Q: The target is an ABM domain-containing protein from Hylemonella gracilis: MVKHAHTQTFLEKPMSLKQMILAATLSAGSLLGAGQAFAADAPPDIKESPNGEIAVVATLEVKSGSEADFEKISRMSIMCSRLEPGNVSFTIHKALDTSKPTYVMYEVWRTKAALQSHFFQPYTQALFGAFKQHLSAPPAMSFIAELTPAPRSKPAQTDPKVLAECR

The starting design is a 78-residue minibinder: PELSPEEFRIMMDFLRRYVAGEVTAQDMVLFRMDHPNPDLINGIKDTYDNFKGLSPAQFRRGLDILEGLYREYVRRQQ

Predicted complex (target, then binder):
């Protein structure tokens, strides 16, 4: 039997997913249990680097005939990613020494958190769609640390959201 | 429109594996390639952004609560 009638809520309208997430957060967080906050915001198979930076190299084999379409989306990803304050470098290179269309991505991120922020960007989402559509094989990826890192400039005071095409 | 039941299940499976420490860097890349729907990806991001201040036990409990809320949402659509 429901005491004092139904719950005193405004749940007459269907909740959105965002509202469900917020409610679940508050409900789970209201229980006494002050443990250490969940800190693993990067994939667990990435070891700590000496200076906190994470570099990524990816080798991408593109379907013959897809080069122009792949490069168009890639140029957008480059432009938008370089506006992220956590980005040190973001480049995509076309191989000059292979018969198949091959590209190499090289990225440097200031922290694991910066890499994770990049992972969730809409233009990164679009780039993964381009991988699905245009690659002839799964990307070959490595997460690496630069030996004797070059001196870094200060982060740019920019935000990819200032450009409509990056939102 | 909200995620379909199948998409919601995929999101929950990913988040449960993620909080358990079972998602590698390669798994994340392949997941994004296989599941390009922005609503699914945004659901994962929104859950992470809201839950990241919780302990792992609270995070898992939050996922159980979220699933219950979604099941009620689905029931109300019938």

How does it sit?

A: Structures and binding outcomes here are computed predictions, and none has been measured. The binder's second and third helices cover a hydrophobic patch around target Phe119, Phe120, Phe128 and Phe143. Its fourth lies along the target helix carrying Met20 and Ala24, while binder Asp34 forms a salt bridge with target Lys132.

Q: Binder Met33, in helix 2, packs against target Phe131, Lys132 and Pro139. What does p.Met33His do?

A: It is expected to hurt binding. Histidine keeps only Lys132, probably because its polar ring follows this greasy surface less well than flexible methionine.

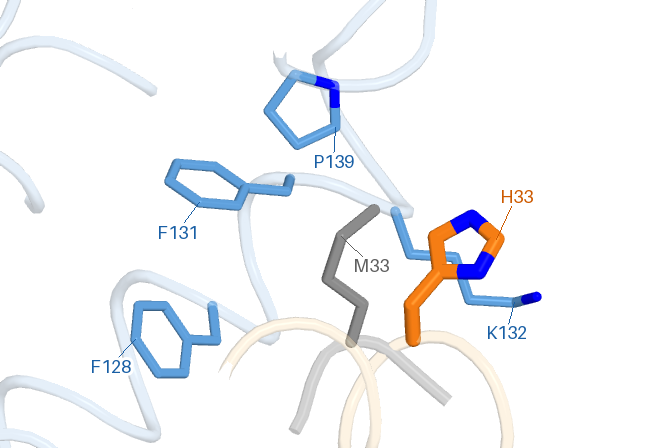
The p.Met33His site beside target Phe131, Lys132 and Pro139, with the old side chain gray, the new orange and target residues blue. In every panel, a dashed line is a polar contact in that particular model; the text follows the consensus of the predictions, so the two can differ.

Q: What about p.Ile41Glu/p.Lys52Met/p.Ile65Val? Ile41 meets target Gln125, Lys52 grazes Ala37 and Phe38, and Ile65 rests on Ala24, Ser27 and Ala28.

A: This variant is expected to hurt badly. No reliable binding arrangement emerges, so contacts cannot show which mutation is responsible.

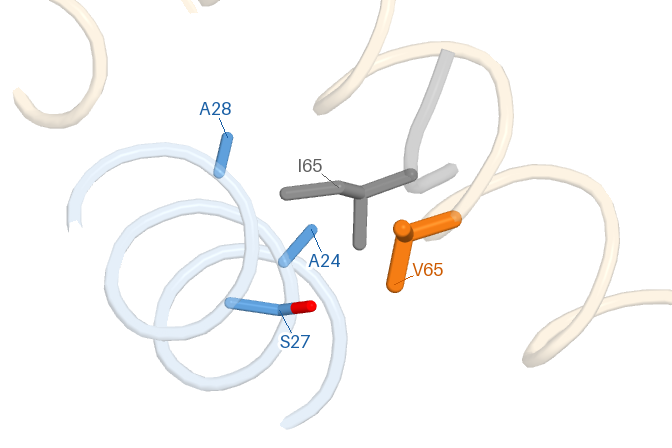
The p.Ile65Val site with target Ala24, Ser27 and Ala28.

Q: And p.Phe8Leu/p.Lys45Tyr/p.Lys52Met? Phe8, in helix 1, touches target Leu17, Lys45 lies against Phe120, and Lys52 is peripheral.

A: The predicted harm is large. Leu8 has no consistent partner, Tyr45 moves to target Pro43 and Asp45, and Met52 skims Phe38. The interface seems to rearrange, with no single cause isolated.

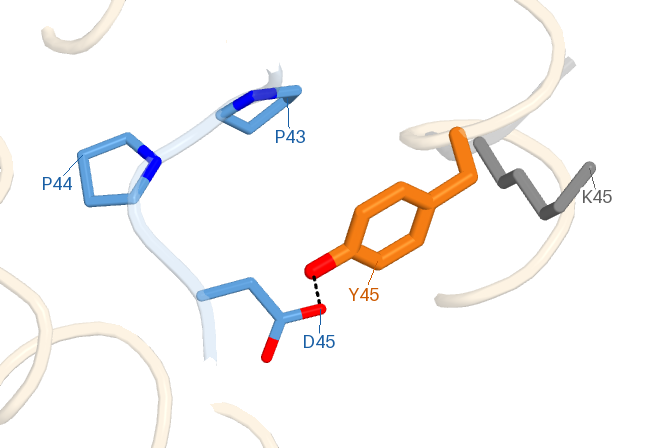
The p.Lys45Tyr site with target Pro43, Pro44 and Asp45, the old binder overlaid on the new pose.

Q: Arg32, in helix 2, hydrogen-bonds to target Phe119's backbone and touches Gln125 and Phe128. How does p.Arg32Phe fare?

A: It is expected to help greatly and becomes the best design so far. Phe32 gives up the hydrogen bond but packs against target Phe120, Gln125 and Phe128. An aromatic ring probably suits these phenylalanines better than a charge that is costly to bury.

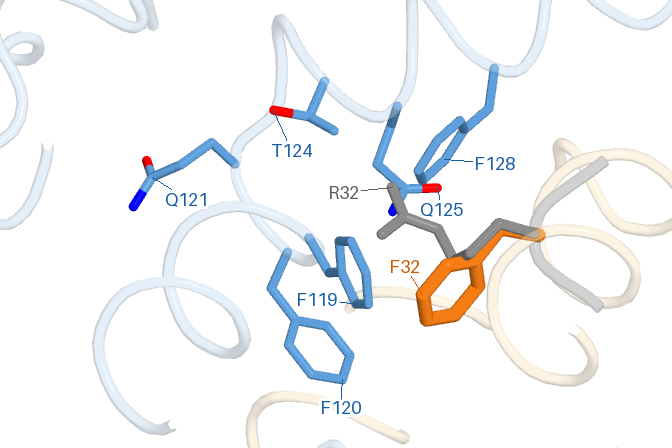
The p.Arg32Phe site among target Phe119, Phe120, Gln125 and Phe128.

Q: Phe51, in helix 3, covers target Ala24 and Thr25. What happens with p.Phe51Glu?

A: Predicted binding suffers. Glutamate keeps only Thr25, and a new salt bridge between binder Asp46 and target Lys18 apparently cannot repay the lost nonpolar cover.

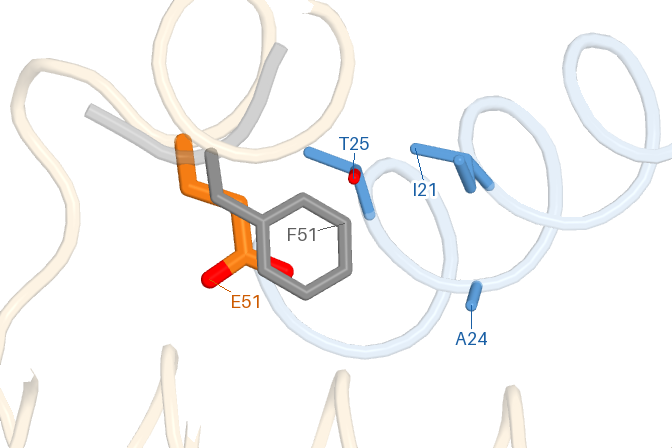
The p.Phe51Glu site with target Ile21, Ala24 and Thr25.

Q: Leu66, in helix 4, sits against target Met20 and Ile21. What about p.Leu66Phe?

A: Little change is expected, and leucine stays. The ring also reaches target Leu17, but either hydrophobic residue seems adequate.

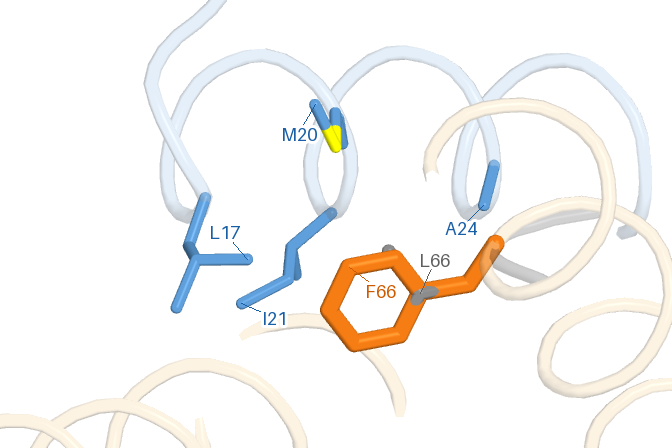
The p.Leu66Phe site with target Leu17, Met20 and Ile21.

Q: Consider p.Ala25Phe/p.Tyr48Met. Ala25, in helix 2, touches target Pro43 and Phe143 and makes a backbone hydrogen bond with Asp45. Tyr48, in helix 3, contacts Gln116 and hydrogen-bonds to Ala40's backbone.

A: The pair is expected to help, and both mutations carry forward. Phe25 reaches into a pocket including target Ile46, Ile54, Leu115, Phe119 and Phe143, while Met48 settles on Phe120. Filling that pocket is a plausible explanation, though this variant cannot separate the two.

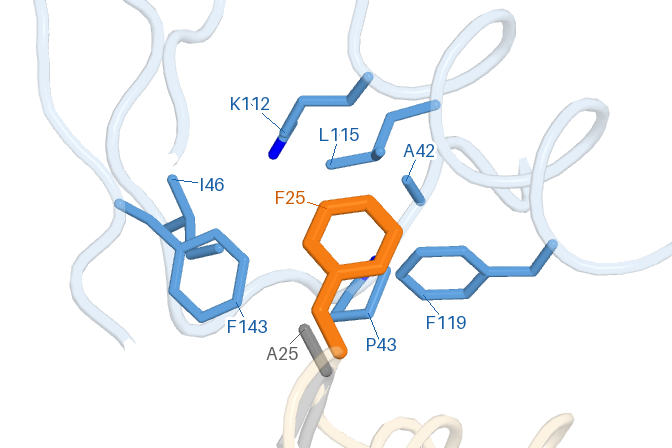
The p.Ala25Phe site with target Ile46, Leu115, Phe119 and Phe143.

Q: What of p.Phe25Glu/p.Ile65Phe, changing that pocket residue and the helix 4 contact with target Ala24, Ser27 and Ala28?

A: Together they are expected to hurt severely. The complex has no dependable pose. Burying a carboxylate could be costly, but so could crowding the target helix with a ring.

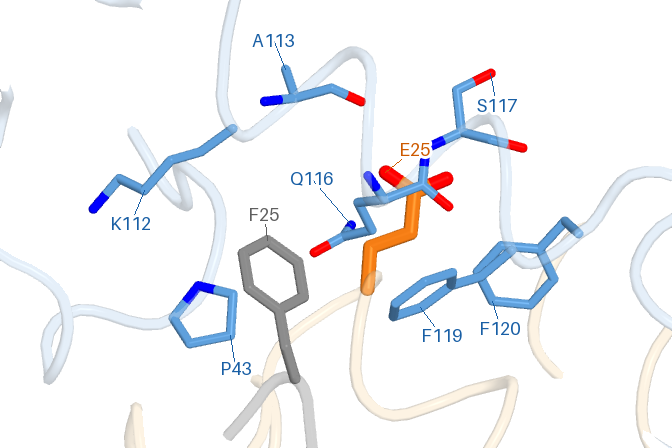
The p.Phe25Glu site near target Gln116, Phe119 and Phe120, the variant overlaid on the earlier pose.

Q: Leu69, in helix 4, leans on target Met20. How does p.Leu69Glu compare?

A: Predicted binding is about the same, so leucine remains. Glutamate still touches Met20, perhaps with its carbon chain while its charge stays in water.

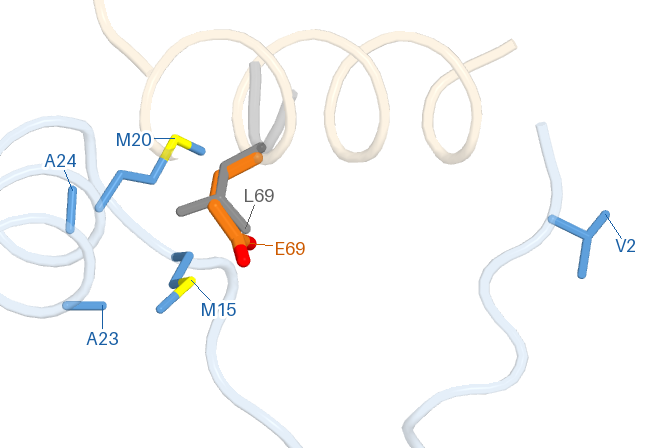
The p.Leu69Glu site with target Met20, Ala23 and Ala24.

Q: And p.Phe32Asp/p.Lys45Met? Phe32 contacts target Phe120, Gln125 and Phe128, and Lys45 lies on Phe120.

A: That is expected to hurt a great deal. Asp32 retains only Phe128, while Met45 keeps Phe120. A short, charged residue among aromatics is the likelier culprit, though it is not isolated.

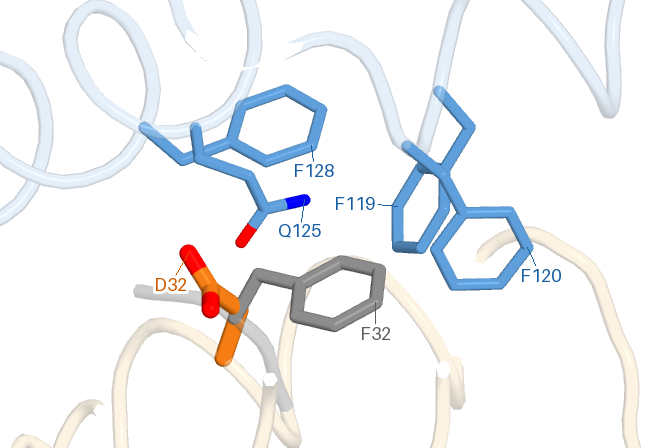
The p.Phe32Asp site with target Phe120, Gln125 and Phe128.

Q: What about p.Glu2Ala/p.Val19Ala/p.Gln58Arg? Glu2 brushes target Ser16 and Leu17, Val19 touches Phe38, and Gln58 meets Leu32.

A: The prediction hardly moves, and none is kept. Ala2 has no stable contact, Ala19 grazes target Ala40, and Arg58 skims Ala28 and Gly29. The original contacts probably contribute little.

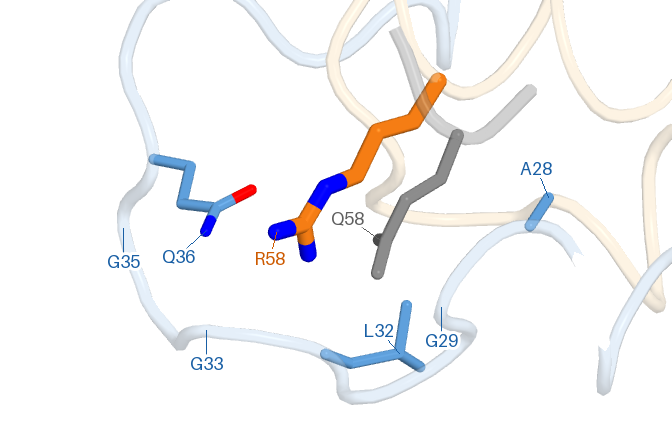
The p.Gln58Arg site with target Ala28, Gly29 and Leu32.

Q: How about p.Phe32Lys/p.Met48Ile/p.Gly53Asn? Phe32 sits in the target's aromatic patch, Met48 touches Phe120, and Gly53, in a loop, brushes Ala37 and Phe38.

A: Expect this to hurt predicted binding sharply. Lys32 stays among the aromatics and hydrogen-bonds to target Phe119's backbone, as arginine did. Ile48 keeps Phe120, and Asn53 grazes Ala37. Charge at position 32 is again the suspect, though three residues change.

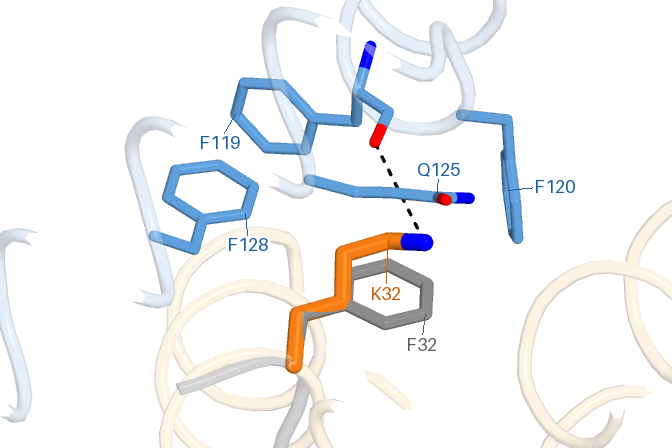
The p.Phe32Lys site with target Phe119, Phe120 and Phe128.

Q: What does p.Met48Val do alone, given methionine's contact with target Phe120?

A: It is expected to be roughly neutral, and methionine stays. Valine loses Phe120 and only skims Gln116. That contact looks dispensable, suggesting Phe25 drove the earlier gain.

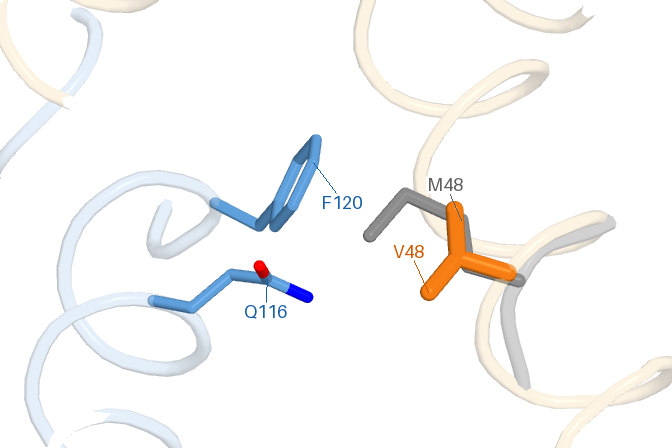
The p.Met48Val site with target Gln116 and Phe120.

Q: Take p.Gln26Arg/p.Val29Thr/p.Ile65Thr. In helix 2, Gln26 grazes target Pro139, Met141 and Phe143, and Val29 contacts Phe119, Phe128 and Met141. Ile65 rests on Ala24, Ser27 and Ala28.

A: This combination is expected to help, making it the best design so far. Arg26 hydrogen-bonds to target Met141's backbone, Thr29 keeps Phe128 and Met141, and Thr65 touches Ala24 and hydrogen-bonds to Ser27. Binder Tyr18 also trades a hydrogen bond with target Gln116 for one with Pro44's backbone. These polar matches may explain the gain, but no mutation earns credit alone.

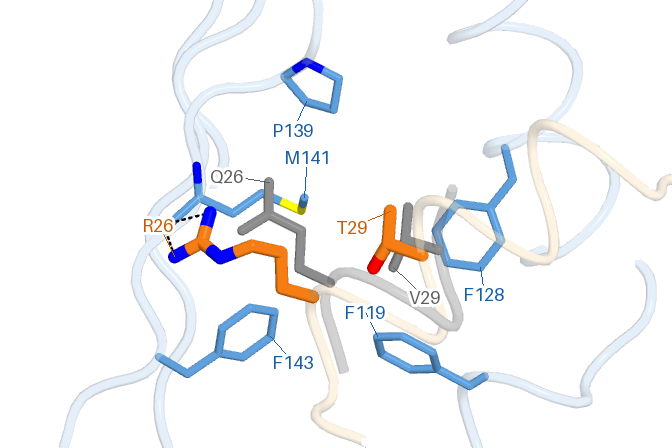
The p.Gln26Arg/p.Val29Thr sites with target Phe128, Met141 and Phe143.

Q: Phe25 fills its pocket and now makes a backbone hydrogen bond with target Glu48. What about p.Phe25Leu?

A: A large loss of binding is predicted. Leucine touches only target Pro43, Ile46 and Phe143, missing Ile54, Leu115 and Phe119. Being hydrophobic is apparently insufficient without the ring's shape and reach.

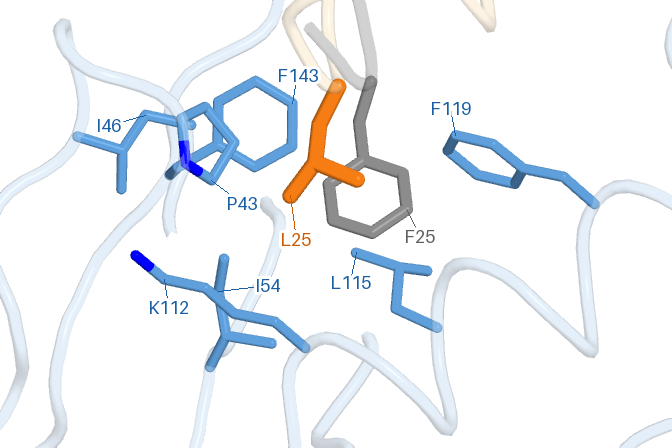
The p.Phe25Leu site with target Ile46, Ile54, Leu115, Phe119 and Phe143.

Q: And p.Leu3Ile/p.Gln58Phe? Leu3 touches target Leu17, while Gln58, in helix 4, only brushes the stretch around Ala28 and Gly33.

A: These are expected to hurt. Ile3 keeps Leu17 and Phe58 gains target Leu31, while binder Tyr18 swaps its hydrogen bond back from Pro44 to Gln116. The contacts give no clear reason.

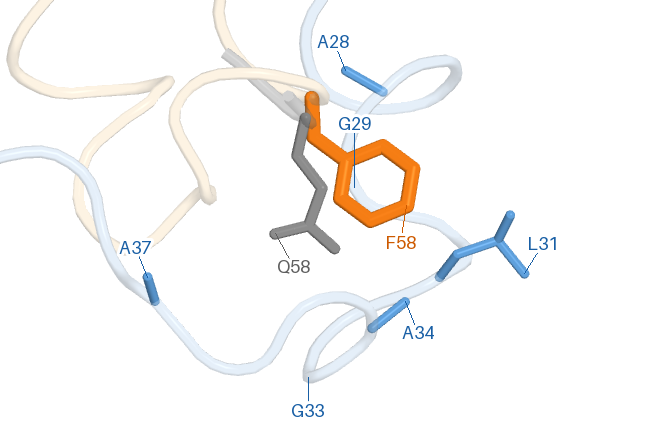
The p.Gln58Phe site with target Ala28, Leu31 and Gly33.

Q: What about p.Phe25Ala/p.Leu54Met? Phe25 occupies the pocket, and Leu54, in a loop, grazes target Ala28, Pro43 and Pro44.

A: The pair is expected to hurt, though less than p.Phe25Leu. Ala25 touches target Pro43, Phe119 and Phe143 but leaves much of the pocket. Met54 contacts Thr25 and Ala28 and makes a backbone hydrogen bond with Phe38. That may compensate, or alanine may fit less awkwardly than leucine.

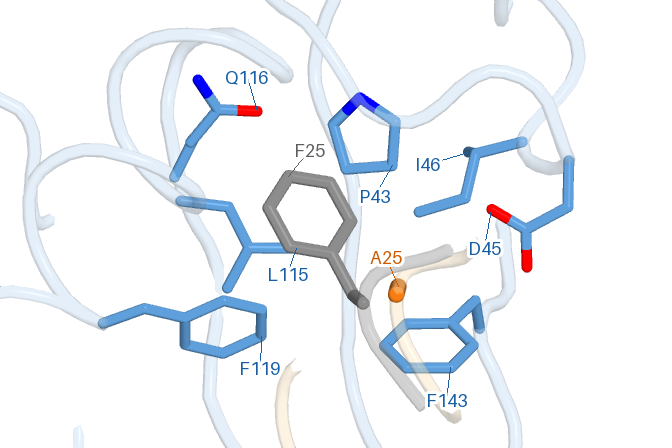
The p.Phe25Ala site with target Pro43, Leu115, Phe119 and Phe143.

Q: Which design comes out best overall?

A: The one carrying p.Ala25Phe/p.Gln26Arg/p.Val29Thr/p.Arg32Phe/p.Tyr48Met/p.Ile65Thr, predicted to bind far better than the start, with a confidently modelled interface: PELSPEEFRIMMDFLRRYVAGEVTFRDMTLFFMDHPNPDLINGIKDTMDNFKGLSPAQFRRGLDTLEGLYREYVRRQQ

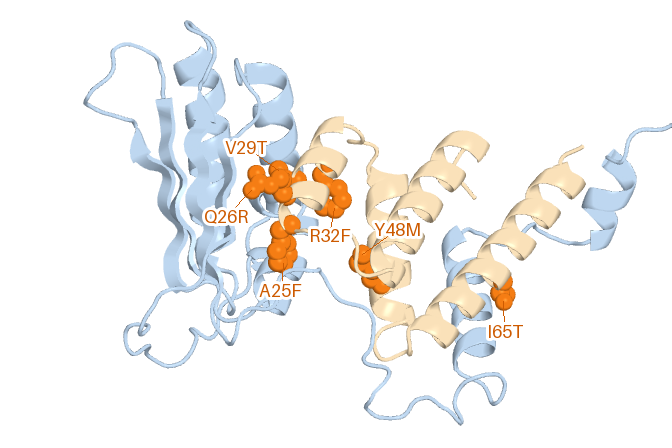
The whole complex, with the target pale blue, the binder pale orange and changed side chains as orange spheres.

Q: What does this target want from a binder?

A: The predictions favor two aromatic anchors on helix 2: Phe25 in the pocket lined by target Ile46, Ile54, Leu115, Phe119 and Phe143, and Phe32 against target Phe119, Phe120 and Phe128. They also favor nonpolar cover from binder Met33 and Phe51. Binder Arg26, Thr29 and Thr65 are favored as a set, with Arg26 and Thr65 supplying hydrogen bonds, while positions 48, 66 and 69 tolerate the single substitutions tried. The predictions argue against charge at either anchor, a smaller side chain at 25, histidine at 33 and glutamate at 51.